The target was a bacterial sensory rhodopsin transducer, possibly represented here by a single domain. The site combined the side of a β-sheet with neighbouring loops, including the N-terminal segment, and the binder was a 115-residue nanobody.

Target sequence: MNQEIGRTLWVFPGGNIPSTSTGPEPEYTSRDELCILNVCETDASLEMTIYHSDGDPVGPYPVQVAAQRVRHVRVNDLIDPQAVFLGEPYGVVIRSDVPVFVQVTRLDTRRGGLSGMTTMGFAPD

Starting nanobody sequence: QLQLVESGGGLVQAGGSMRLSCAASRNVADWSMGWHRQAPGKQRELVAKIFLSTTIYADSVKGRFTISRDNTKNTVYLQMNSLKVEDTAVYYCAALEFGGRDWYWGQGTQVTVSS

Structure prediction before any mutation:
Amino acid sequence: MNQEIGRTLWVFPGGNIPSTSTGPEPEYTSRDELCILNVCETDASLEMTIYHSDGDPVGPYPVQVAAQRVRHVRVNDLIDPQAVFLGEPYGVVIRSDVPVFVQVTRLDTRRGGLSGMTTMGFAPD
Amino acid sequence: QLQLVESGGGLVQAGGSMRLSCAASRNVADWSMGWHRQAPGKQRELVAKIFLSTTIYADSVKGRFTISRDNTKNTVYLQMNSLKVEDTAVYYCAALEFGGRDWYWGQGTQVTVSS
Repeated sequence: MNQEIGRTLWVFPGGNIPSTSTGPEPEYTSRDELCILNVCETDASLEMTIYHSDGDPVGPYPVQVAAQRVRHVRVNDLIDPQAVFLGEPYGVVIRSDVPVFVQVTRLDTRRGGLSGMTTMGFAPD
Repeated sequence: QLQLVESGGGLVQAGGSMRLSCAASRNVADWSMGWHRQAPGKQRELVAKIFLSTTIYADSVKGRFTISRDNTKNTVYLQMNSLKVEDTAVYYCAALEFGGRDWYWGQGTQVTVSS
């Protein structure tokens, strides 16, 4: 019996891209990243929706992750249909057609500092 | 228990068009749906997949085939244009259960493209 791994629905409510950066770019550019692991033998098709404090949700943002690959998506680089505002809270809901794992990582280089955090997304199922 | 029933296959001349349909026995609006094909002596390959608003095509069919769905009828379609002899295969409807890893397959429909 194959062990069931991964989820098709992921939520991260704590988005916030730091508003400024210090240090060499692009390595030190403050950012939120979605790290998506596809262990399935089928390519994953994902759609992401961004929720804002004020305003309607925006999306979908399509993302593909090839079979048996990982992909890191900078939230800063999401521009179509709309860029995600820096320094503003957002949430993200991610739907995938095959089971995946989603990790969120932040790099914050504001005020000459360097801090990082990472967490798994919440998979409500 | 999901059942997938393909229809629309048959014999067609090269350069012609054909539309396949796959009816699902229950609501599949949130499921990934697709078409795979298997030519004699070859491995089954993905032809097209649709999930929510996203569509994916094999390189060999891009620009010629179009996948679509009608969620009110729980039906997915494959419009095949500019058919070539190498498109000859058994075409299978496939569905990936939401939240699961199990694929459901139809019984297949034969598409034969003659020169």

The target's strands supplied Ser45, Glu47, Gln64, Arg95 and Ser96, and its loops supplied Glu4, Thr42, Asp43, Asp97 and Val98. All structures and binding outcomes described here were computed, and none was measured in an experiment. Nanobody residues are numbered sequentially along the chain. Each mutant was made from, and compared with, the best design up to that point, called the parent sequence.

## Mutant 1: F51W and L52Q

With F51W and L52Q in CDR2, the modelled interface deteriorated. The binder's Phe51 had rested against target Ser45, Arg95, Ser96 and Asp97, and its Leu52 against target Glu47 and Arg95. The mutant could not be placed reliably. Tryptophan may have been too bulky, or glutamine too polar for the carbon stems of those charged side chains.

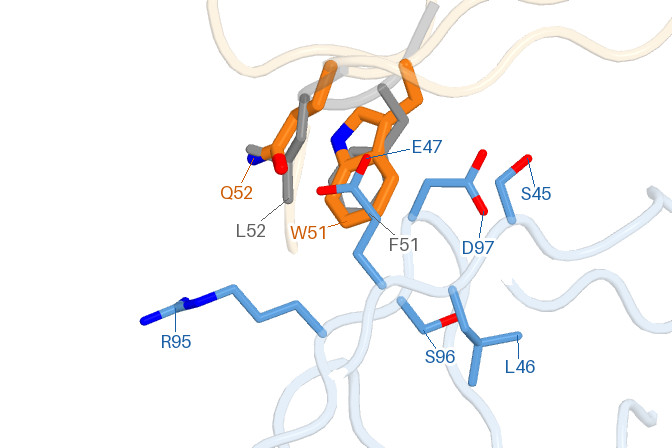
F51W and L52Q near target Ser45, Glu47, Arg95 and Asp97, with old side chains gray, new ones orange and target residues blue. Dashes in these pictures mark polar contacts in a single prediction; the text follows the consensus of the predictions, so the two can differ.

## Mutant 2: L96R and R101W

The CDR3 pair L96R and R101W came out behind in the prediction. Binder Leu96 had contacted target Asp97 and Val98, while binder Arg101 lay against target Glu4 and Pro99 and hydrogen-bonded to the Ile5 backbone. No dependable pose emerged. Burying a charge by Val98 or withdrawing one from Glu4 could each have been costly.

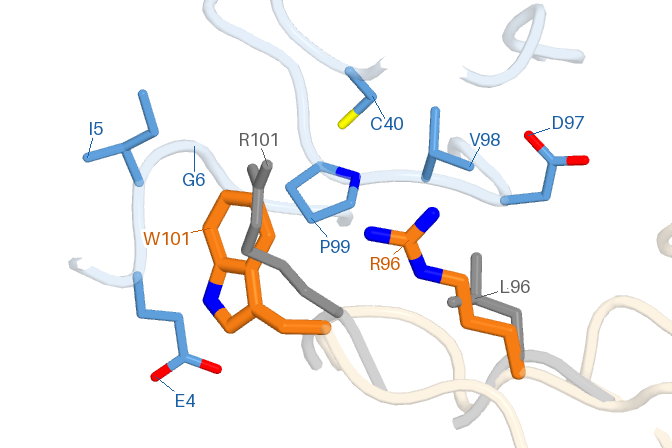
L96R and R101W laid onto the parent's pose, near target Glu4, Ile5, Asp97, Val98 and Pro99.

## Mutant 3: K49Y and L52E

Predicted affinity fell with K49Y and L52E. The binder's Lys49 had formed a salt bridge with target Asp97 and a hydrogen bond to the Asp43 backbone. Tyrosine cannot supply that charge, and glutamate at 52 would sit beside the target's acidic Glu47. Both were plausible penalties, although the mutant's placement was uncertain.

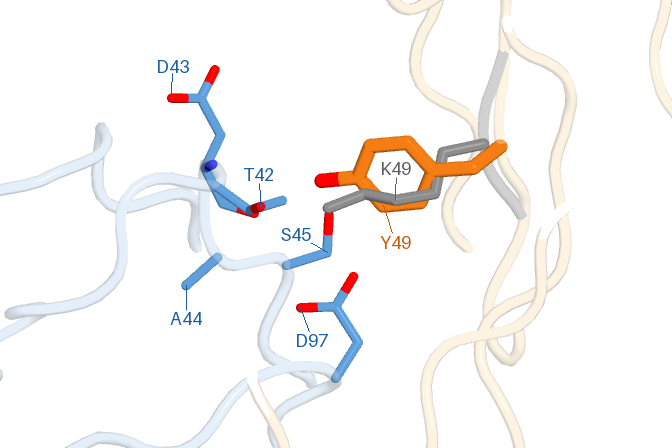
K49Y laid onto the parent's pose, near target Asp43, Ser45 and Asp97.

## Mutant 4: S32P and L52Y

The mutant carrying S32P and L52Y was inferior by the score. Ser32 in CDR1 had hydrogen-bonded to target Asp97, and proline has no donor for such a bond. Tyrosine would also need more room than leucine beside target Glu47 and Arg95. Without a trustworthy model of the complex, neither explanation could be confirmed.

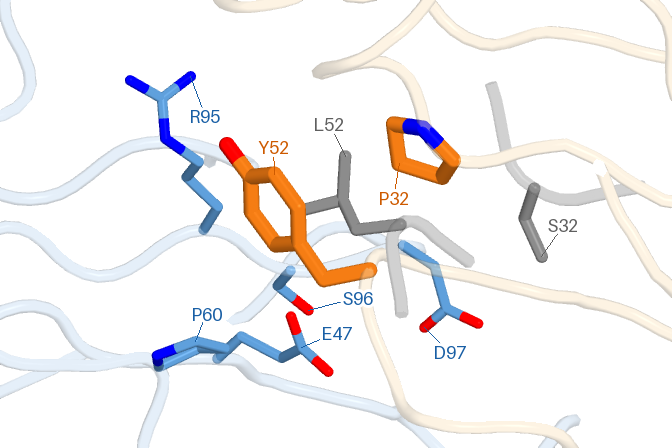
S32P and L52Y with target Glu47, Pro60, Arg95 and Asp97.

## Mutant 5: S32H and T54R

Combining S32H with T54R made the modelled interface deteriorate. Both replaced small hydroxyl-bearing binder residues: Ser32 had bonded to target Asp97, and Thr54 to target Glu47 through backbone and side chain. Arginine might seem a natural partner for glutamate, but a longer side chain can spoil close hydrogen-bond geometry. The new contacts remained unresolved.

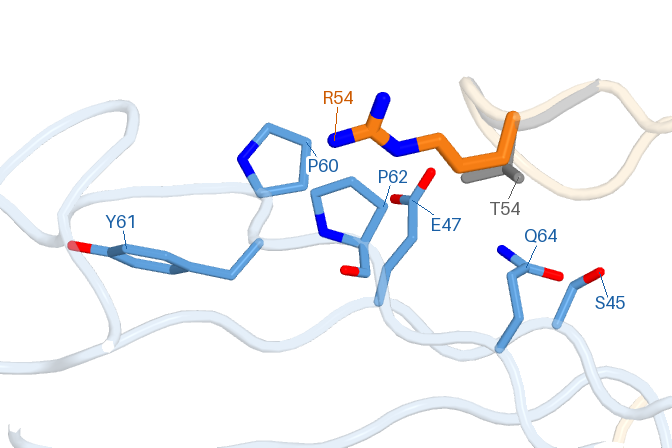
T54R laid onto the parent's pose, near target Glu47, Pro62 and Gln64.

## Mutant 6: I56V

Predicted affinity rose with I56V, which entered the parent sequence. Ile56 in CDR2 had leaned on target Gln64, whereas valine, one carbon smaller, only grazed Ser45 and Gln64. Packing also loosened between binder Leu96 and target Asp97, and between binder Arg101 and target Pro99. These contacts did not explain the gain.

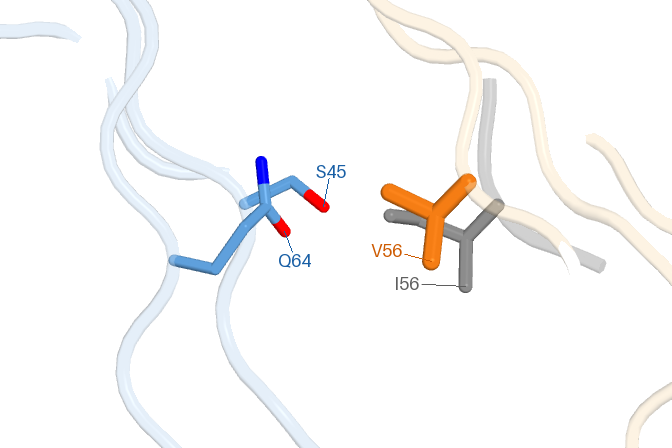
I56V beside target Ser45 and Gln64.

## Mutant 7: V56K

V56K came out behind the new parent sequence in the prediction. Valine's light contact with target Ser45 and Gln64 gave way to a complex with no well-defined arrangement. A long, flexible, charged side chain apparently suited this position less than a compact hydrophobic one.

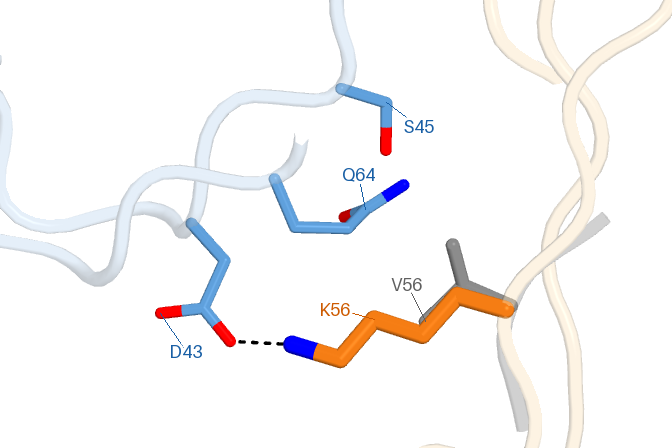
V56K with target Asp43, Ser45 and Gln64.

## Mutant 8: S53E and V56Y

With S53E and V56Y, predicted affinity fell sharply. Binder Ser53 had hydrogen-bonded to target Glu47 through backbone and hydroxyl, so glutamate would exchange a donor for a repelling charge. Tyrosine meanwhile added a large ring where valine had sufficed. The pose was unreliable, and the loss could not be divided between the substitutions.

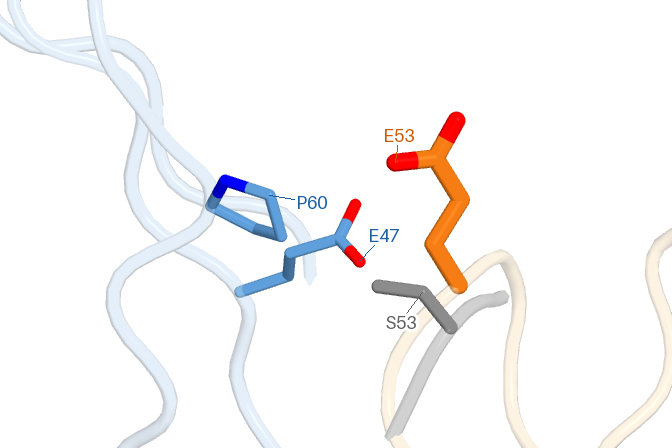
S53E beside target Glu47 and Pro60.

## Mutant 9: V56N

V56N alone was far inferior by the score. Asparagine is near valine in size and could in principle hydrogen-bond to target Ser45 or Gln64, but no convincing pose was found. Small size therefore seemed insufficient, and valine's hydrophobicity or its strand-favoring β-branch may have mattered.

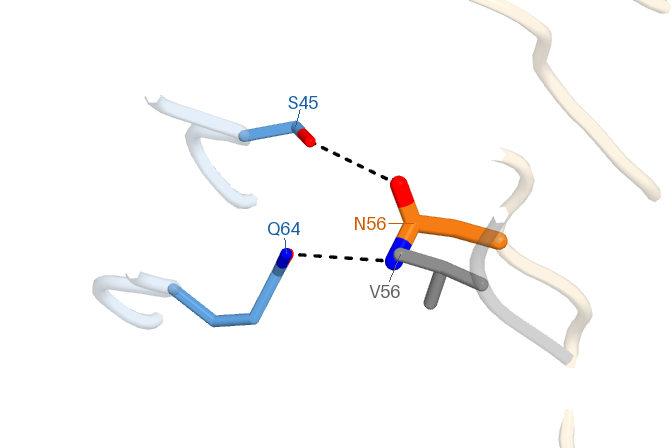
V56N beside target Ser45 and Gln64.

## Mutant 10: T55P

The modelled interface improved with T55P, and the substitution was carried forward. Neither threonine nor proline at this CDR2 position made lasting contact with the target, and binder Phe51 lost its packing against target Ser45. Contacts thus offered no explanation. Proline restricts backbone rotation and may have steadied the neighbouring residues that engaged target Glu47.

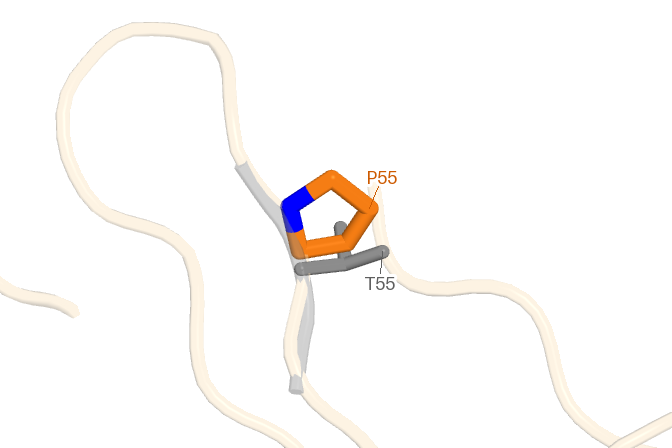
T55P, with no target residue close enough to be drawn.

## Mutant 11: V56G and L96F

V56G with L96F came out far behind in the prediction. Binder Val56 had only brushed target Ser45 and Gln64, as binder Leu96 had target Asp97 and Val98. The mutant's position on the target was indeterminate. Glycine may have loosened CDR2, or the rigid phenyl ring may have crowded the target loop.

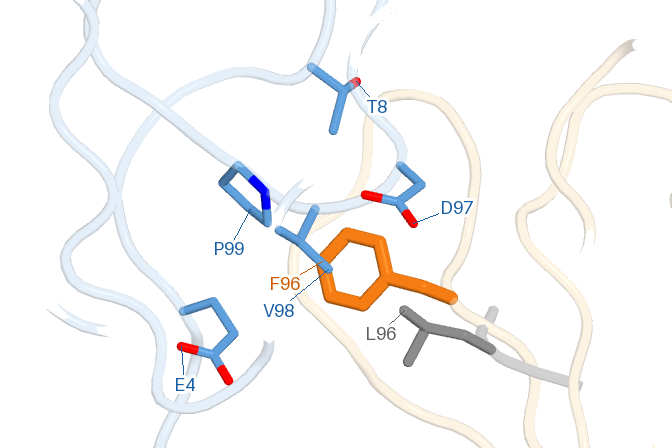
L96F near target Glu4, Thr8, Asp97, Val98 and Pro99.

## Mutant 12: T54K and W103Q

After T54K and W103Q, the modelled interface deteriorated severely. Binder Thr54 had hydrogen-bonded to target Glu47 and nestled against it and Pro62, while binder Trp103 skimmed target Thr42. No credible complex resulted. As with T54R, a long cation at 54 accompanied a loss, but a second substitution clouded both cases.

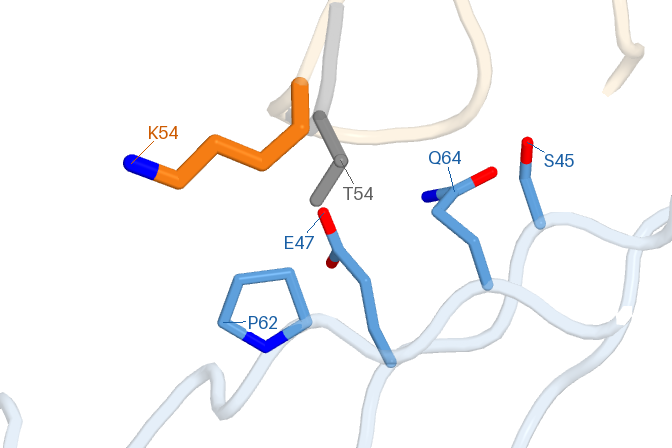
T54K with target Ser45, Glu47, Pro62 and Gln64.

## Mutant 13: S53H and F98N

The combination of S53H and F98N was superior by the score and became the parent sequence. The binder's His53 kept serine's hydrogen bonding to target Glu47 and added packing against it. In CDR3, Asn98 hydrogen-bonded to target Thr8, which phenylalanine had scarcely reached. Each placed a polar group beside a suitable partner, so either or both could have contributed.

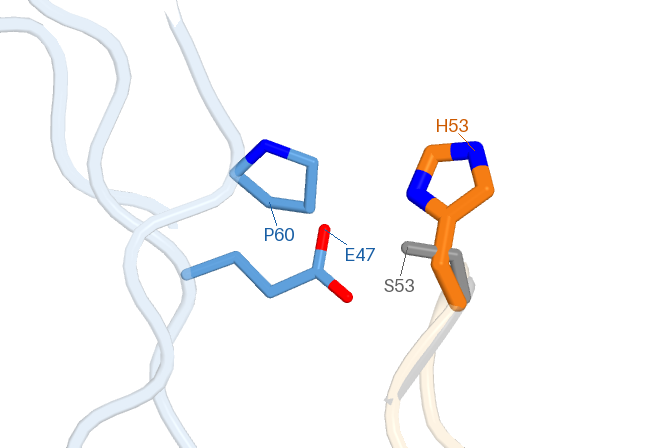
S53H beside target Glu47 and Pro60.

## Mutant 14: L52N

Predicted affinity fell with L52N. Leucine had fitted against target Glu47 and Arg95, but asparagine made only glancing contact. Binder His53 and Thr54 also lost packing against target Glu47 and Pro62, respectively, although binder Trp103 gained some against target Thr42. Leucine's nonpolar surface probably helped seat this whole stretch of CDR2, even between charged partners.

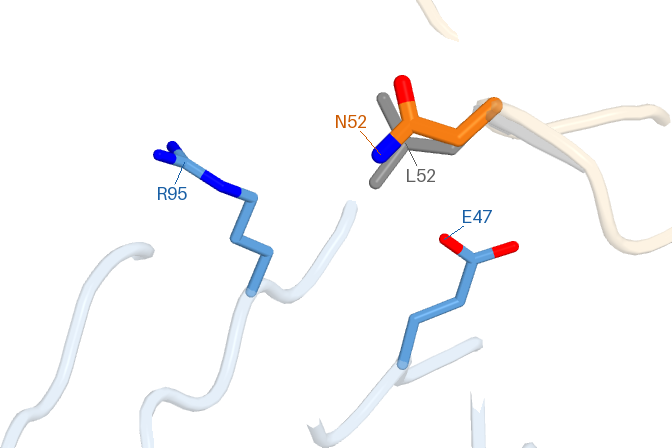
L52N beside target Glu47 and Arg95.

## Mutant 15: S32T and V56Y

The S32T and V56Y mutant was markedly inferior by the score. Despite retaining a hydroxyl, binder Thr32 lost the hydrogen bond to target Asp97 and hardly met that residue. Binder Tyr56, for all its size, made only faint contact with target Asp43, Ser45 and Gln64. Added bulk at either position may have prevented a close fit.

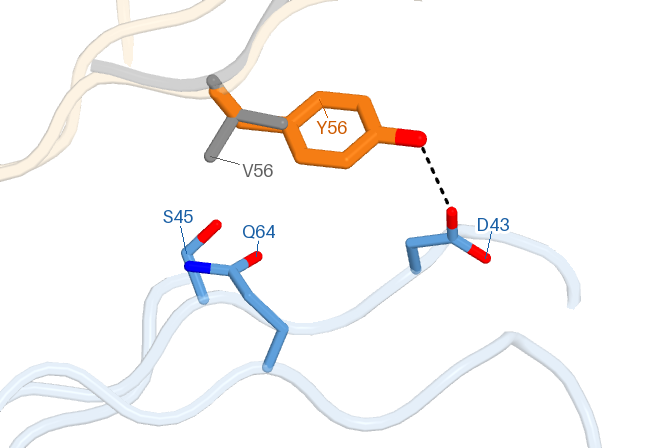
V56Y with target Asp43, Ser45 and Gln64.

## Mutant 16: F51Y and L96G

F51Y together with L96G came out behind in the prediction. Binder Tyr51 preserved the ring's packing against target Arg95, Ser96 and Asp97 and added a hydrogen bond to the Ser96 backbone. Binder Gly96 gave up leucine's light contact with target Asp97 and Val98. That loss, or greater CDR3 flexibility, may have outweighed the new bond, but tyrosine was not tested alone.

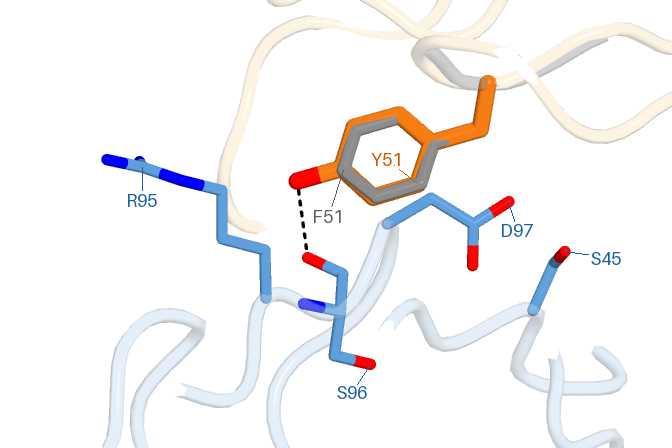
F51Y with target Ser45, Arg95, Ser96 and Asp97.

## Mutant 17: F51I and L96V

Predicted affinity fell steeply with F51I and L96V. Isoleucine removed the flat ring that had covered target Arg95, Ser96 and Asp97, and valine shortened the side chain near target Val98. The complex could not be modelled with confidence, and this mutant alone did not separate the two effects.

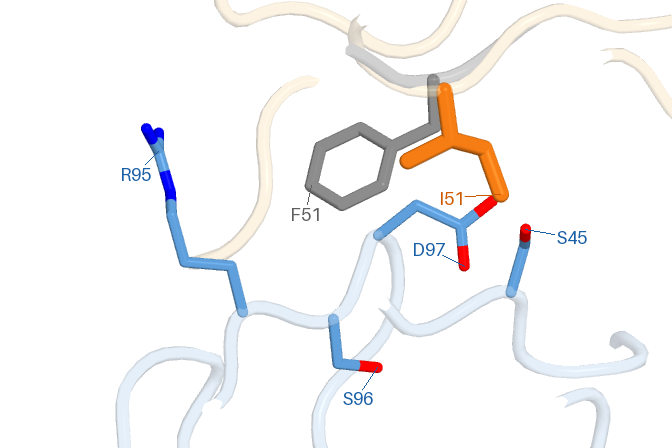
F51I laid onto the parent's pose, near target Ser45, Arg95, Ser96 and Asp97.

## Mutant 18: L96V

L96V by itself left predicted affinity essentially unchanged, so the parent sequence kept leucine. Valine still grazed target Asp97. Binder Asp30 gained a salt bridge with target Arg95, binder Arg101 traded packing against target Glu4 for a hydrogen bond to the Gly6 backbone, and binder Asn98 lost its bond to target Thr8. This level result pointed to F51I as the likely main cause of the preceding loss.

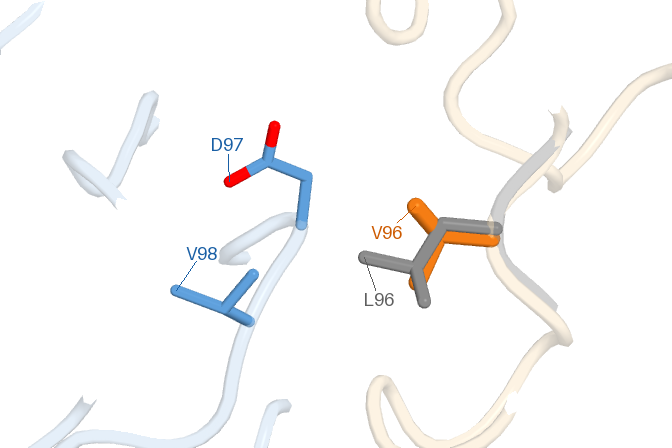
L96V beside target Asp97 and Val98.

## Mutant 19: W31D and G100K

With W31D and G100K, the modelled interface improved, and both were retained. Position 31 in CDR1 had no persistent target contact before or after, while Lys100 in CDR3 newly brushed target Glu4, Asp97, Val98 and Pro99. Elsewhere, binder Asp30 formed a salt bridge with target Arg95, and binder Leu96 and Arg101 settled against target Val98 and Cys40, respectively. Lysine may have complemented the nearby acids, or the loops may have shifted favorably, but neither substitution was isolated.

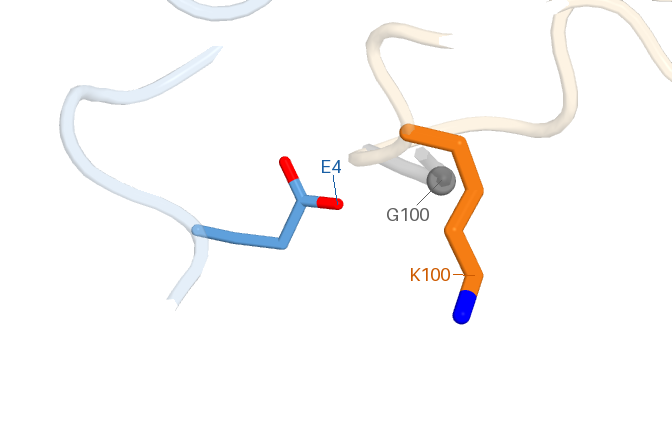
G100K beside target Glu4.

## What the predictions favored

The best design overall carried W31D, S53H, T55P, I56V, F98N and G100K. It came out far ahead of the starting sequence in the prediction, with a confidently modelled interface.

Final sequence: QLQLVESGGGLVQAGGSMRLSCAASRNVADDSMGWHRQAPGKQRELVAKIFLHTPVYADSVKGRFTISRDNTKNTVYLQMNSLKVEDTAVYYCAALENGKRDWYWGQGTQVTVSS

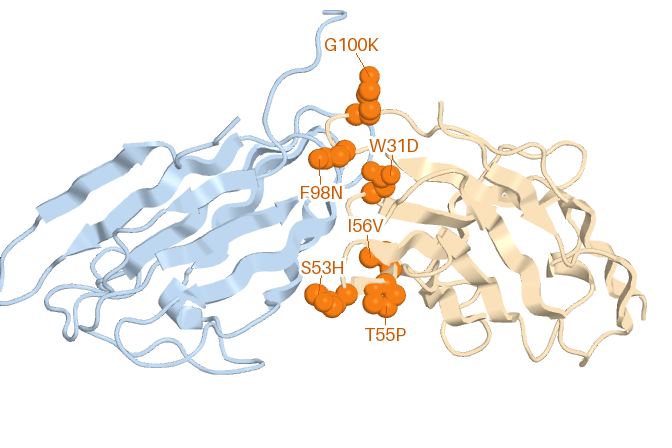
The whole final complex, with the target pale blue, the binder pale orange and side chains that differ from the start as orange spheres.

The modelled interface centred on target Asp97 and Glu47. For Asp97, the predictions favored a small donor at binder position 32 and a positive charge at 49, supplied by serine and lysine. For Glu47, they favored the hydrogen bonding and close packing of binder His53 and Thr54. Between these anchors, an aromatic ring at 51 covered target Arg95 to Asp97, and nonpolar Leu52 lay against target Glu47 and Arg95. Proline at 55 and valine at 56 were preferred despite little or no direct contact.

Around this core, the favored design paired binder Asp30 with target Arg95 and binder Asn98 with target Thr8, and kept an aliphatic side chain at 96. Its Lys100 lay near target acids, while its Arg101 formed a salt bridge with target Glu4, contacted Cys40 and hydrogen-bonded to Met1 and Thr42.

The clearest things to avoid, by the predictions, were asparagine at binder position 52, lysine or asparagine at 56 and, by inference, loss of the ring at 51. Paired substitutions gave less certain warnings against replacing Ser32, Lys49 or Arg101, placing acids at 52 or 53 or long cations at 54, and using glycine or bulky residues at 56 or 96.